A tryptophan on a loop is the most distinctive residue of this binding site, which also includes a valine-rich hairpin and several charged side chains. The target is a cysteine proteinase inhibitor from a flowering plant (Mesangiospermae), and the binder is a 68-residue miniprotein that meets it with two helices. All structures here are computer models, and every effect on binding is predicted from them rather than measured.

Target sequence: MAEANGERPARKLGGVRDAPAGRENDLEAIELARFAIAEHNSKTNAMLEFERLVKVRQQVVAGTMHHFTVEVKEAGGAKKLYEAKVWEKVWENFKQLQSFEPVGDAAAA

Starting binder: QHHHMSAAEKRALMRKMLKVLQFILDSLKDAMESESEDAIEDVMEILRNARTAMREMFPVLQRMAAQQ

Predicted complex (target, then binder):
């Protein structure tokens, strides 16, 4: 019985929803996406440059988990897509990069 | 750094909290209207997380009220 385990281990992103239309052009969302890239660059000594916020999804956690699909330019000029997860608690001005991972090959597809 | 919030800053923070509460309501609506077999589990998870968020918001509101 699936409920006997409490939570389903295969389910990673329960309750993830598309953000309202146009959120990808919202300055606050873009600032969070830029924060994610800056944190990633700092942690990994990368030099990714923000190009475009492609998609925003959101998940209710203790606060908001933002799921950003960002297009970045690598040092050699190649453009790649990454998914960044940023946890935000607006009531304490808290934000933290949770993950930053490639989505797949953008140019080779 | 200790910071006394202006009235404008307090209003801005409360508007941000309202946006989070609206997002929670929208998420609950989507989950309750979903035909997913996981719909009830989604609602429960959203409510649990909302409870934690509101527990964290309350002392912030208490501090703002104490500055009046």
């Amino acid at each position: 019985m699936a409920e006997a385990n409490g939570e389903r281990p295969a389910r990673k992103l329960g309750g993830v929803r598309d953000a309202p239309a146009g959120r990808e052009n919202d300055l606050e969302a873009i600032e969070l996406a830029r924060f994610a890239i800056a944190e990633h660059n700092s942690k990994t000594n990368a030099m990714l440059e923000f190009e475009r916020l492609v998609k925003v999804r959101q998940q209710v956690v203790a606060g908001t988990m933002h799921h950003f699909t960002v297009e970045v330019k690598e040092a050699g000029g190649a453009k790649k897509l990454y998914e960044a997860k940023v946890w935000e608690k607006v009531w304490e001005n808290f934000k933290q990069l949770q993950s930053f991972e490639p989505v797949g090959d953008a140019a080779a597809a | 750094q200790h910071h006394h919030m202006s009235a404008a800053e307090k209003r801005a923070l409360m508007r941000k909290m309202l946006k989070v509460l609206q997002f929670i309501l929208d998420s609950l609506k989507d989950a309750m209207e979903s035909e997913s077999e996981d719909a009830i589990e989604d609602v429960m998870e959203i409510l649990r997380n909302a409870r934690t968020a509101m527990r964290e918001m309350f002392p912030v509101l208490q501090r703002m009220a104490a500055q009046q």

Each step makes one replacement in the reference, meaning the best design so far.

## Step 1: E45S

Binder Glu45, on helix 2, only grazes target Gly14. Is the E45S variant predicted to bind worse than the starting design?

No, they are comparable, and the reference stays. Ser45 makes no lasting contact with the target, so there seems to be little at stake here.

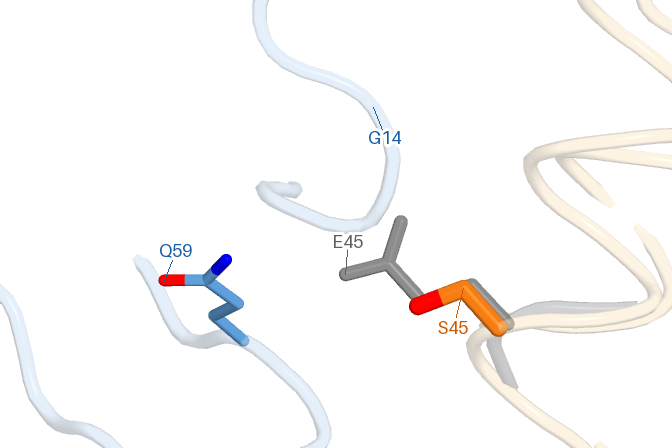
E45S near target Gly14 and Gln59, with the old side chain gray, the new one orange and target residues blue. Dashes in these pictures mark polar contacts in a single prediction; the text counts only contacts that most of the models share.

## Step 2: I46A

Binder Ile46, on helix 2, rests against target Val60. True or false: the I46A variant is expected to bind less tightly than the reference?

True, and Ile46 is kept. The variant has no reliable modelled position on the target. Alanine is probably too short to cover the valine's hydrophobic surface.

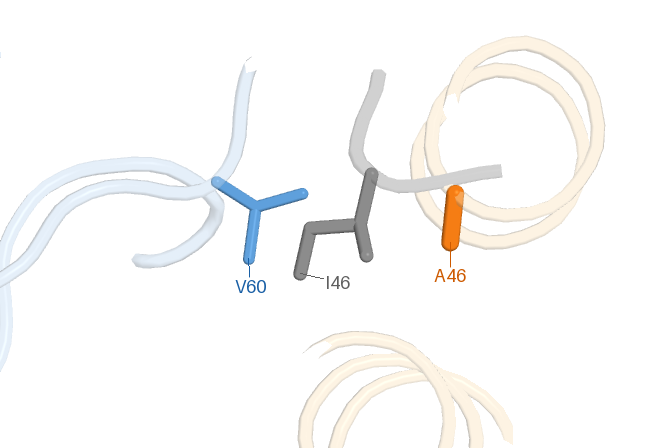
I46A beside target Val60.

## Step 3: E41Y

Binder Glu41, on helix 2, has no consistent partner on the target. Does E41Y hurt or help predicted binding?

Neither, so the reference is unchanged. Tyr41 lies against target Arg8, but a contact so near the target's possibly mobile N-terminus may be worth little.

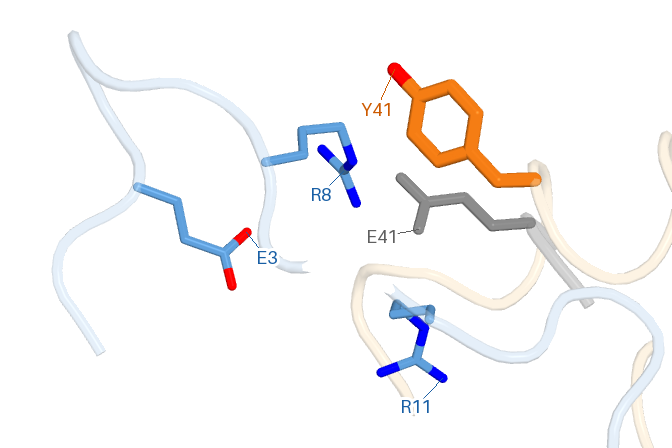
E41Y with target Glu3, Arg8 and Arg11.

## Step 4: F23L

Binder Phe23, on helix 1, lies across target strand residues Gln58, Gln59, Val60 and Thr64. Is the F23L variant a worse binder than the reference in the models?

No, it is better, and F23L is carried forward. Leu23 keeps Gln58, Gln59 and Val60, gives up Thr64 and reaches target Arg17. A smaller, branched hydrophobic side chain may settle against this surface more easily than a rigid ring.

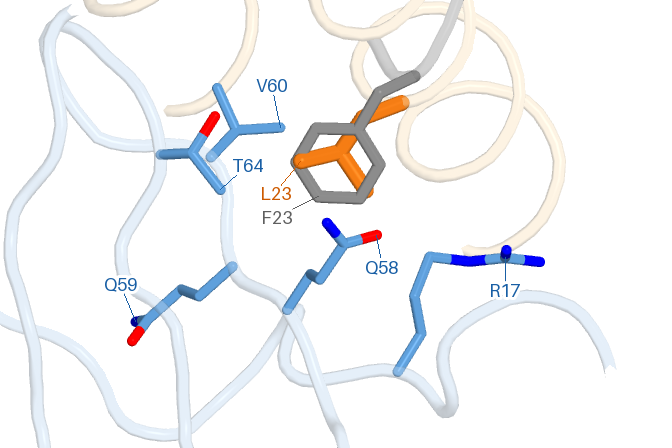
F23L among target Arg17, Gln58, Gln59, Val60 and Thr64.

## Step 5: K16V

Binder Lys16, on helix 1, leans on target Val90, next to the loop tryptophan, Trp91. True or false: K16V weakens predicted binding?

True, by a wide margin, so Lys16 stays. The models cannot place the variant with confidence. Lysine's long hydrocarbon stem probably spans a gap that valine cannot, and valine is also less at home in a helix.

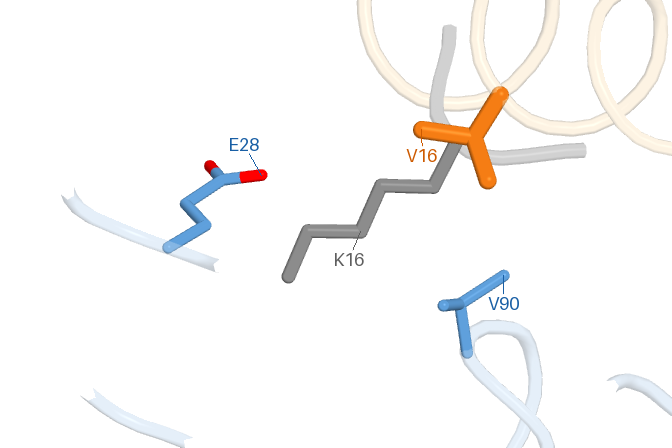
K16V with target Glu28 and Val90.

## Step 6: L23Y

Binder Leu23 sits against target Arg17, Gln58, Gln59 and Val60. Is L23Y expected to hurt or help binding?

It hurts badly, and leucine is retained. No dependable arrangement of the complex emerges. Since phenylalanine is accommodated here, though less well than leucine, the ring alone is an unlikely cause. Tyrosine's added hydroxyl may crowd the site or be buried without a partner.

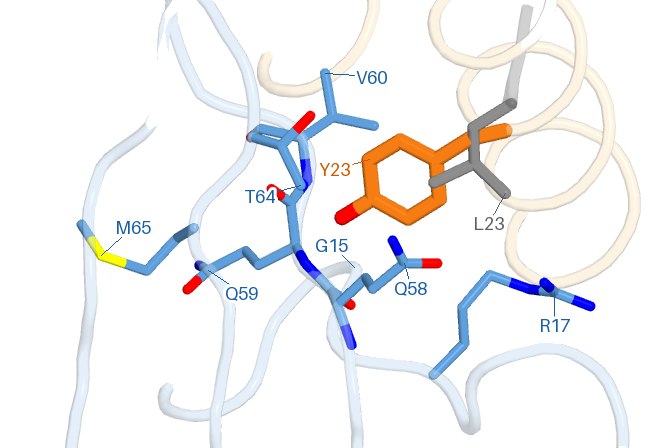
L23Y with target residues including Arg17, Gln58, Val60 and Thr64.

## Step 7: S27P

Binder Ser27, within helix 1, brushes target Gly15, Arg17 and Val60. Is the S27P variant's computed binding worse than that of the reference?

Yes, far worse, and serine remains. How the variant would sit on the target is uncertain. Proline lacks the backbone hydrogen that a helix needs for its internal bonding, so it may distort helix 1 where it passes close to the target.

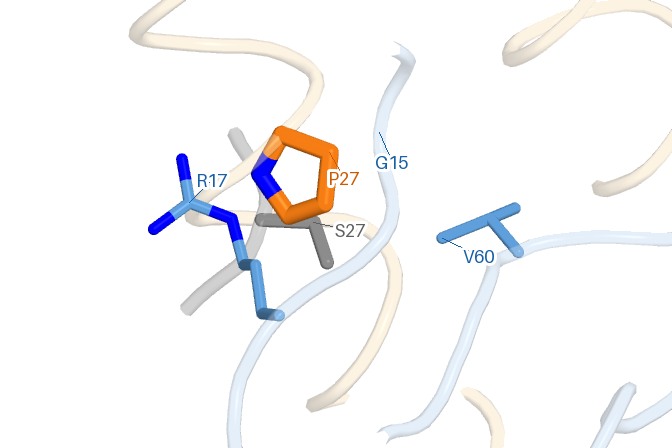
S27P near target Gly15, Arg17 and Val60.

## Step 8: I24R

Binder Ile24, on helix 1, presses on target Val60. True or false: the I24R variant is predicted to hold the target less tightly than the reference does?

True, so it is set aside. Arg24 still meets target Val60 and hydrogen bonds to the backbone of Val61 and Gly63, but the binder shifts. Its Lys16 now touches target Glu28, and its Lys19 forms salt bridges with target Asp26 and Glu28.

Meanwhile, binder Asp26 loses its salt bridge to target Arg17, and binder Asn49 loses both its hydrogen bond to the backbone of target Val60 and its contact with Val61. Making room for a long, charged side chain apparently costs more than the new interactions return.

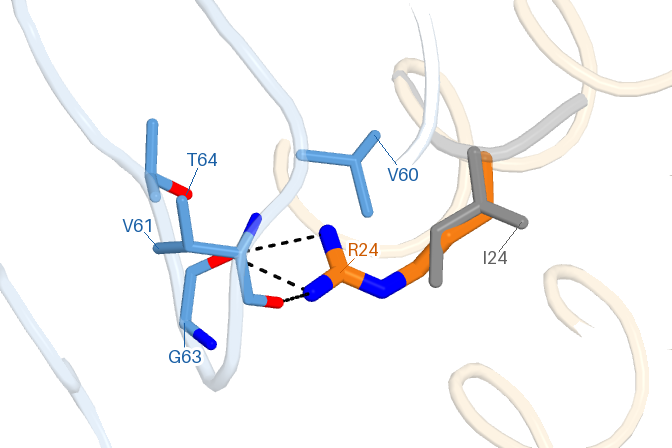
I24R with target Val60, Val61, Gly63 and Thr64.

## Step 9: E45H

In the current reference, binder Glu45 makes no persistent contact with the target. Does E45H hurt or help modelled binding?

Neither, and glutamate stays. His45 only skims target Gly14, which suggests a position at the fringe of the interface.

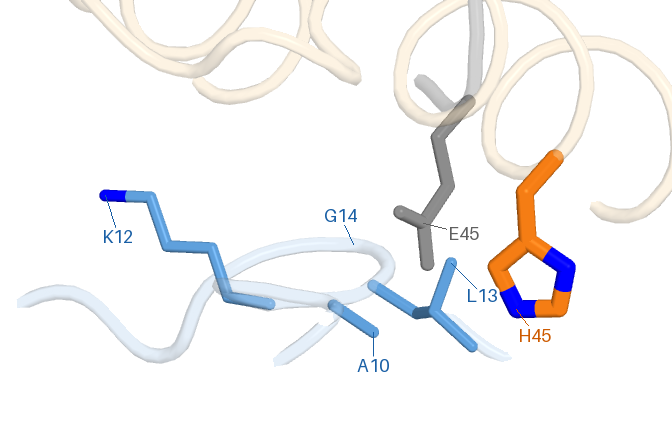
E45H near target Ala10, Lys12, Leu13 and Gly14.

## Step 10: M14R

Binder Met14, on helix 1, does not engage the target consistently. Is the M14R variant predicted to bind worse than the reference?

No, it does better and becomes the new reference. Arg14 has no regular partner either, but elsewhere binder Lys19 gains a salt bridge with target Glu28, and binder Leu23 touches target Thr64. The effect may be indirect, through charge or helix placement, since the arginine's own contacts do not explain it.

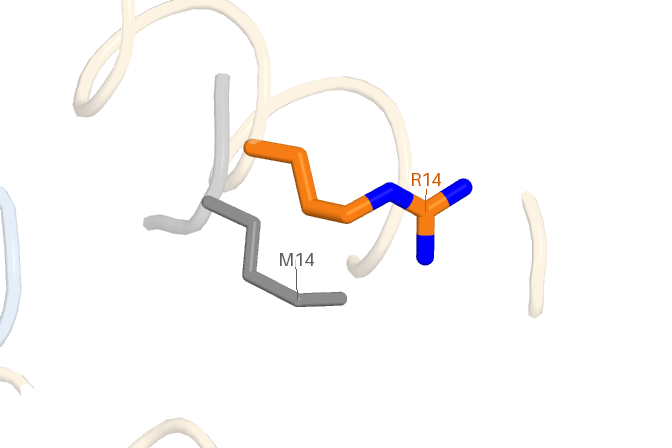
M14R, with no target residue close enough to be drawn.

## Step 11: D42E

Binder Asp42, on helix 2, makes only glancing contact with target Lys12. True or false: D42E loosens binding in the models?

False; predicted binding is roughly equal, and Asp42 stays. The longer Glu42 hydrogen bonds to the backbone of target Gly15, while binder Lys19 and Leu23 let go of target Glu28 and Thr64, respectively. The gain and the losses may cancel.

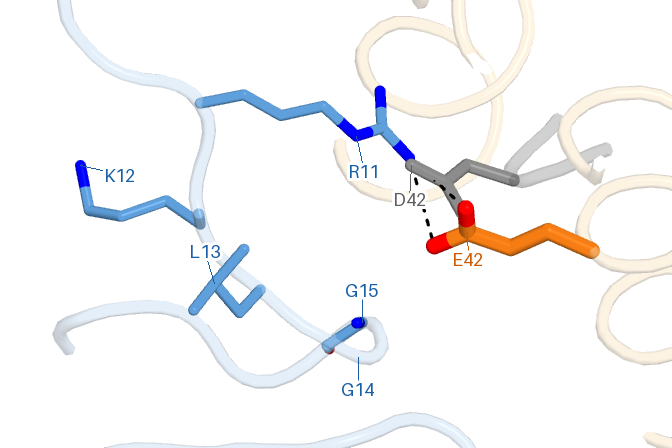
D42E beside the target stretch from Arg11 to Gly15.

## Step 12: S27I

Binder Ser27 still lightly touches target Gly15, Arg17 and Val60. Does S27I hurt or help predicted binding?

It hurts greatly and is dropped. The models find no convincing placement for this variant. Together with the proline result, this suggests a close approach that needs a small side chain on an undistorted helix.

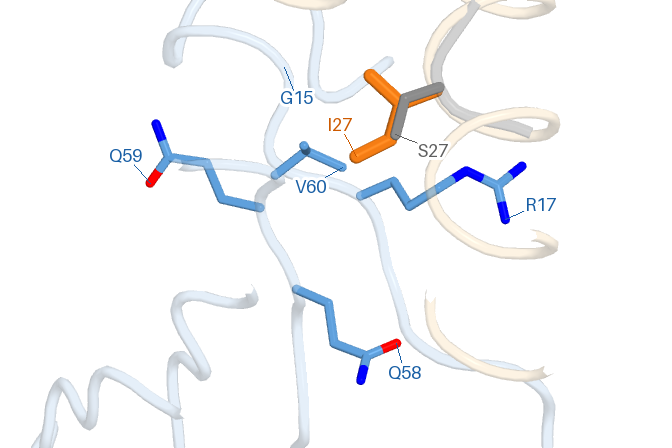
S27I with target Gly15, Arg17, Gln58, Gln59 and Val60.

## Step 13: A53S

Binder Ala53, on helix 2, is tucked against target Trp91. Is the A53S variant expected to be worse at binding than the reference?

No, it is better, and A53S joins the reference. Ser53 keeps the tryptophan contact and adds a hydrogen bond to the backbone of target Gly63, although binder Leu23 parts from target Thr64. Engaging the hairpin turn and the tryptophan together probably accounts for the gain.

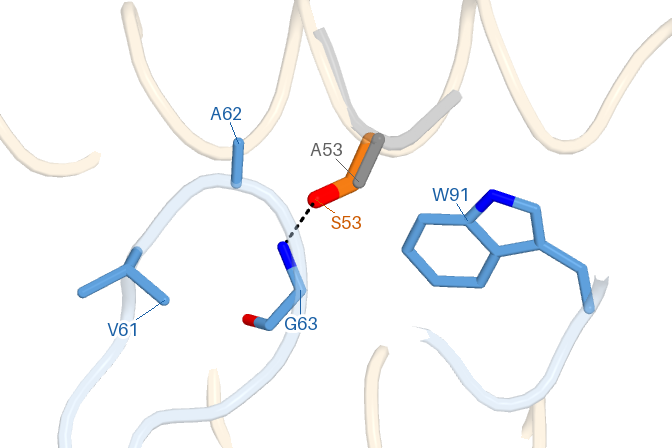
A53S with target Val61, Ala62, Gly63 and Trp91.

## Step 14: D30A

Binder Asp30, on helix 1, forms a salt bridge with target Arg17. True or false: the D30A variant has weaker computed binding than the reference?

False; the two are about level, and Asp30 is kept. Ala30 scarcely reaches the arginine, and binder Asp26 also loses its packing and salt bridge there. These charge pairs may add little because water competes for them.

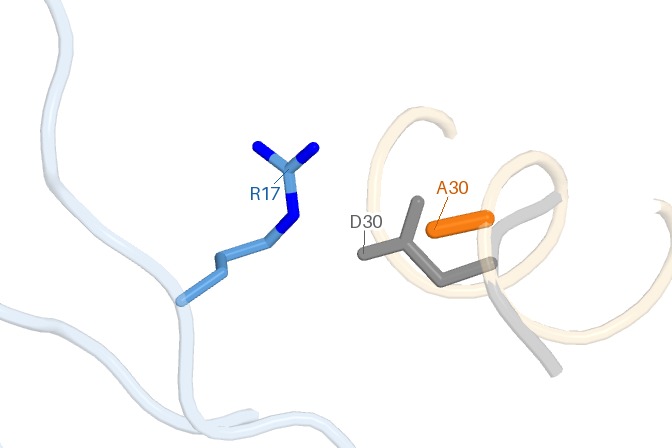
D30A beside target Arg17.

## Step 15: E45N

Binder Glu45 remains without a stable partner on the target. Is E45N predicted to hurt or help binding?

Neither, and the reference stands. Asn45 finds no partner either. With serine, histidine and asparagine all matching glutamate, this position appears to contribute little.

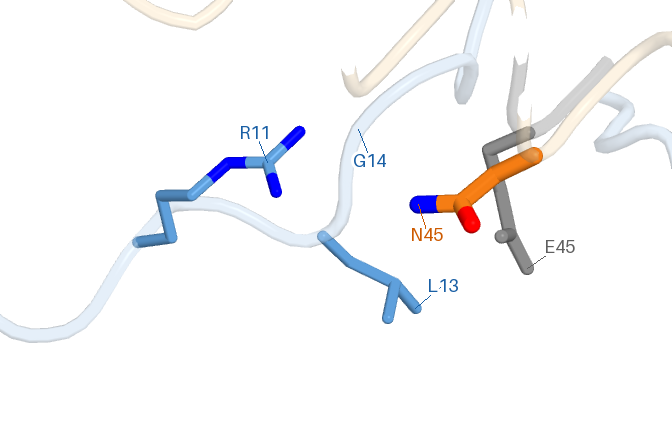
E45N near target Arg11, Leu13 and Gly14.

## Step 16: E56V

Binder Glu56, on helix 2, forms a salt bridge with target Lys89 and both rests on and hydrogen bonds to Trp91, though it lies near the like-charged target Glu92. Is the E56V variant worse than the reference in predicted binding?

Yes, much worse, so Glu56 stays. Val56 still touches Trp91 but makes neither polar interaction. Together, the salt bridge and hydrogen bond seem to far outweigh any repulsion from Glu92.

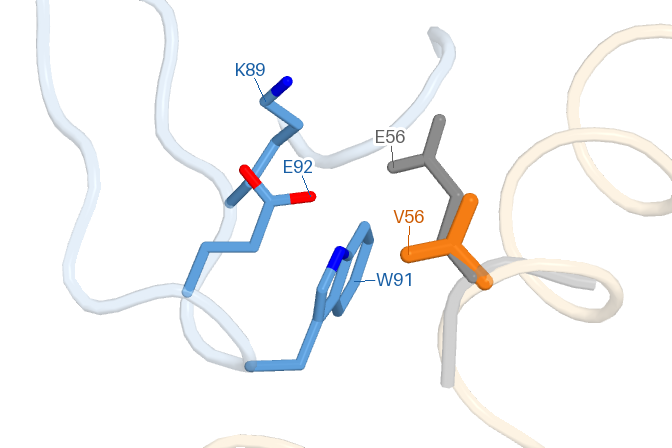
E56V with target Lys89, Trp91 and Glu92.

## Step 17: S53M

Binder Ser53 hydrogen bonds to the backbone of target Gly63 and touches Trp91. True or false: the S53M variant is modelled as binding less tightly than the reference?

False; they are roughly equal, and serine stays. Met53 lies against target Ala62, Gly63 and Trp91, while binder Val20 loses contact with target Trp91 and binder Ile46 with target Val60. Broader packing at the turn may make up for those losses and the missing hydrogen bond.

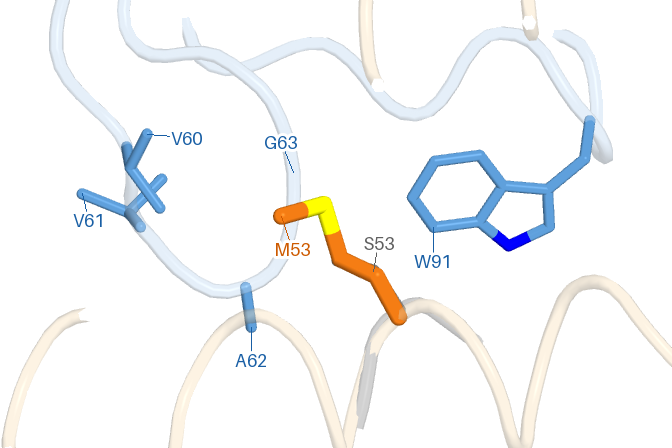
S53M among target Val60, Val61, Ala62, Gly63 and Trp91.

## What does this target want from a binder?

The best design is M14R/F23L/A53S, which has a confidently modelled interface and is predicted to bind far better than the start.

Final sequence: QHHHMSAAEKRALRRKMLKVLQLILDSLKDAMESESEDAIEDVMEILRNARTSMREMFPVLQRMAAQQ

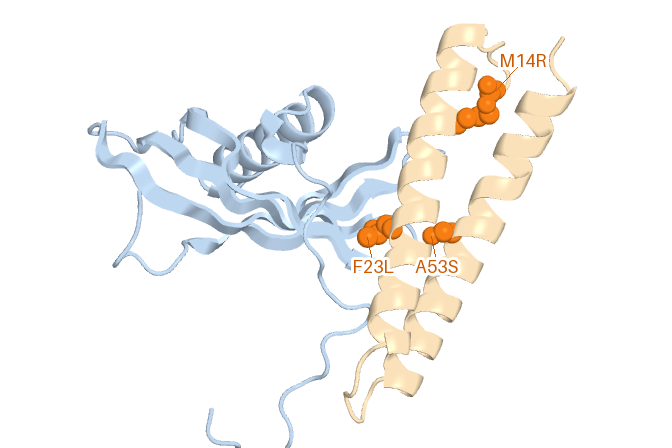
The whole final complex, with the target pale blue, the binder pale orange and side chains that differ from the start as orange spheres.

The predictions favor a binder that covers both target Trp91 and the hairpin around target Val60. Binder Met17, Val20, Met57 and the binder's own Val60 surround the tryptophan, though none is tested by replacement. Binder position 56 favors a glutamate that bonds with target Lys89 and Trp91, and position 16 favors lysine over valine, probably for its reach to target Val90.

At the hairpin, the models prefer aliphatic side chains, namely binder Leu23, Ile24 and Ile46, while binder Asn49 hydrogen bonds to the target backbone. Binder position 53 does best when it reaches target Gly63 as well as Trp91, as serine and methionine both do. Arginine at binder position 14 helps for less obvious reasons, whereas the replacements at 30, 41, 42 and 45 make little difference.

In the binder, the predictions argue against shortening Lys16 or Ile46, putting tyrosine at 23 or arginine at 24, placing proline or a bulky branched residue at 27, and stripping position 56 of its polar interactions.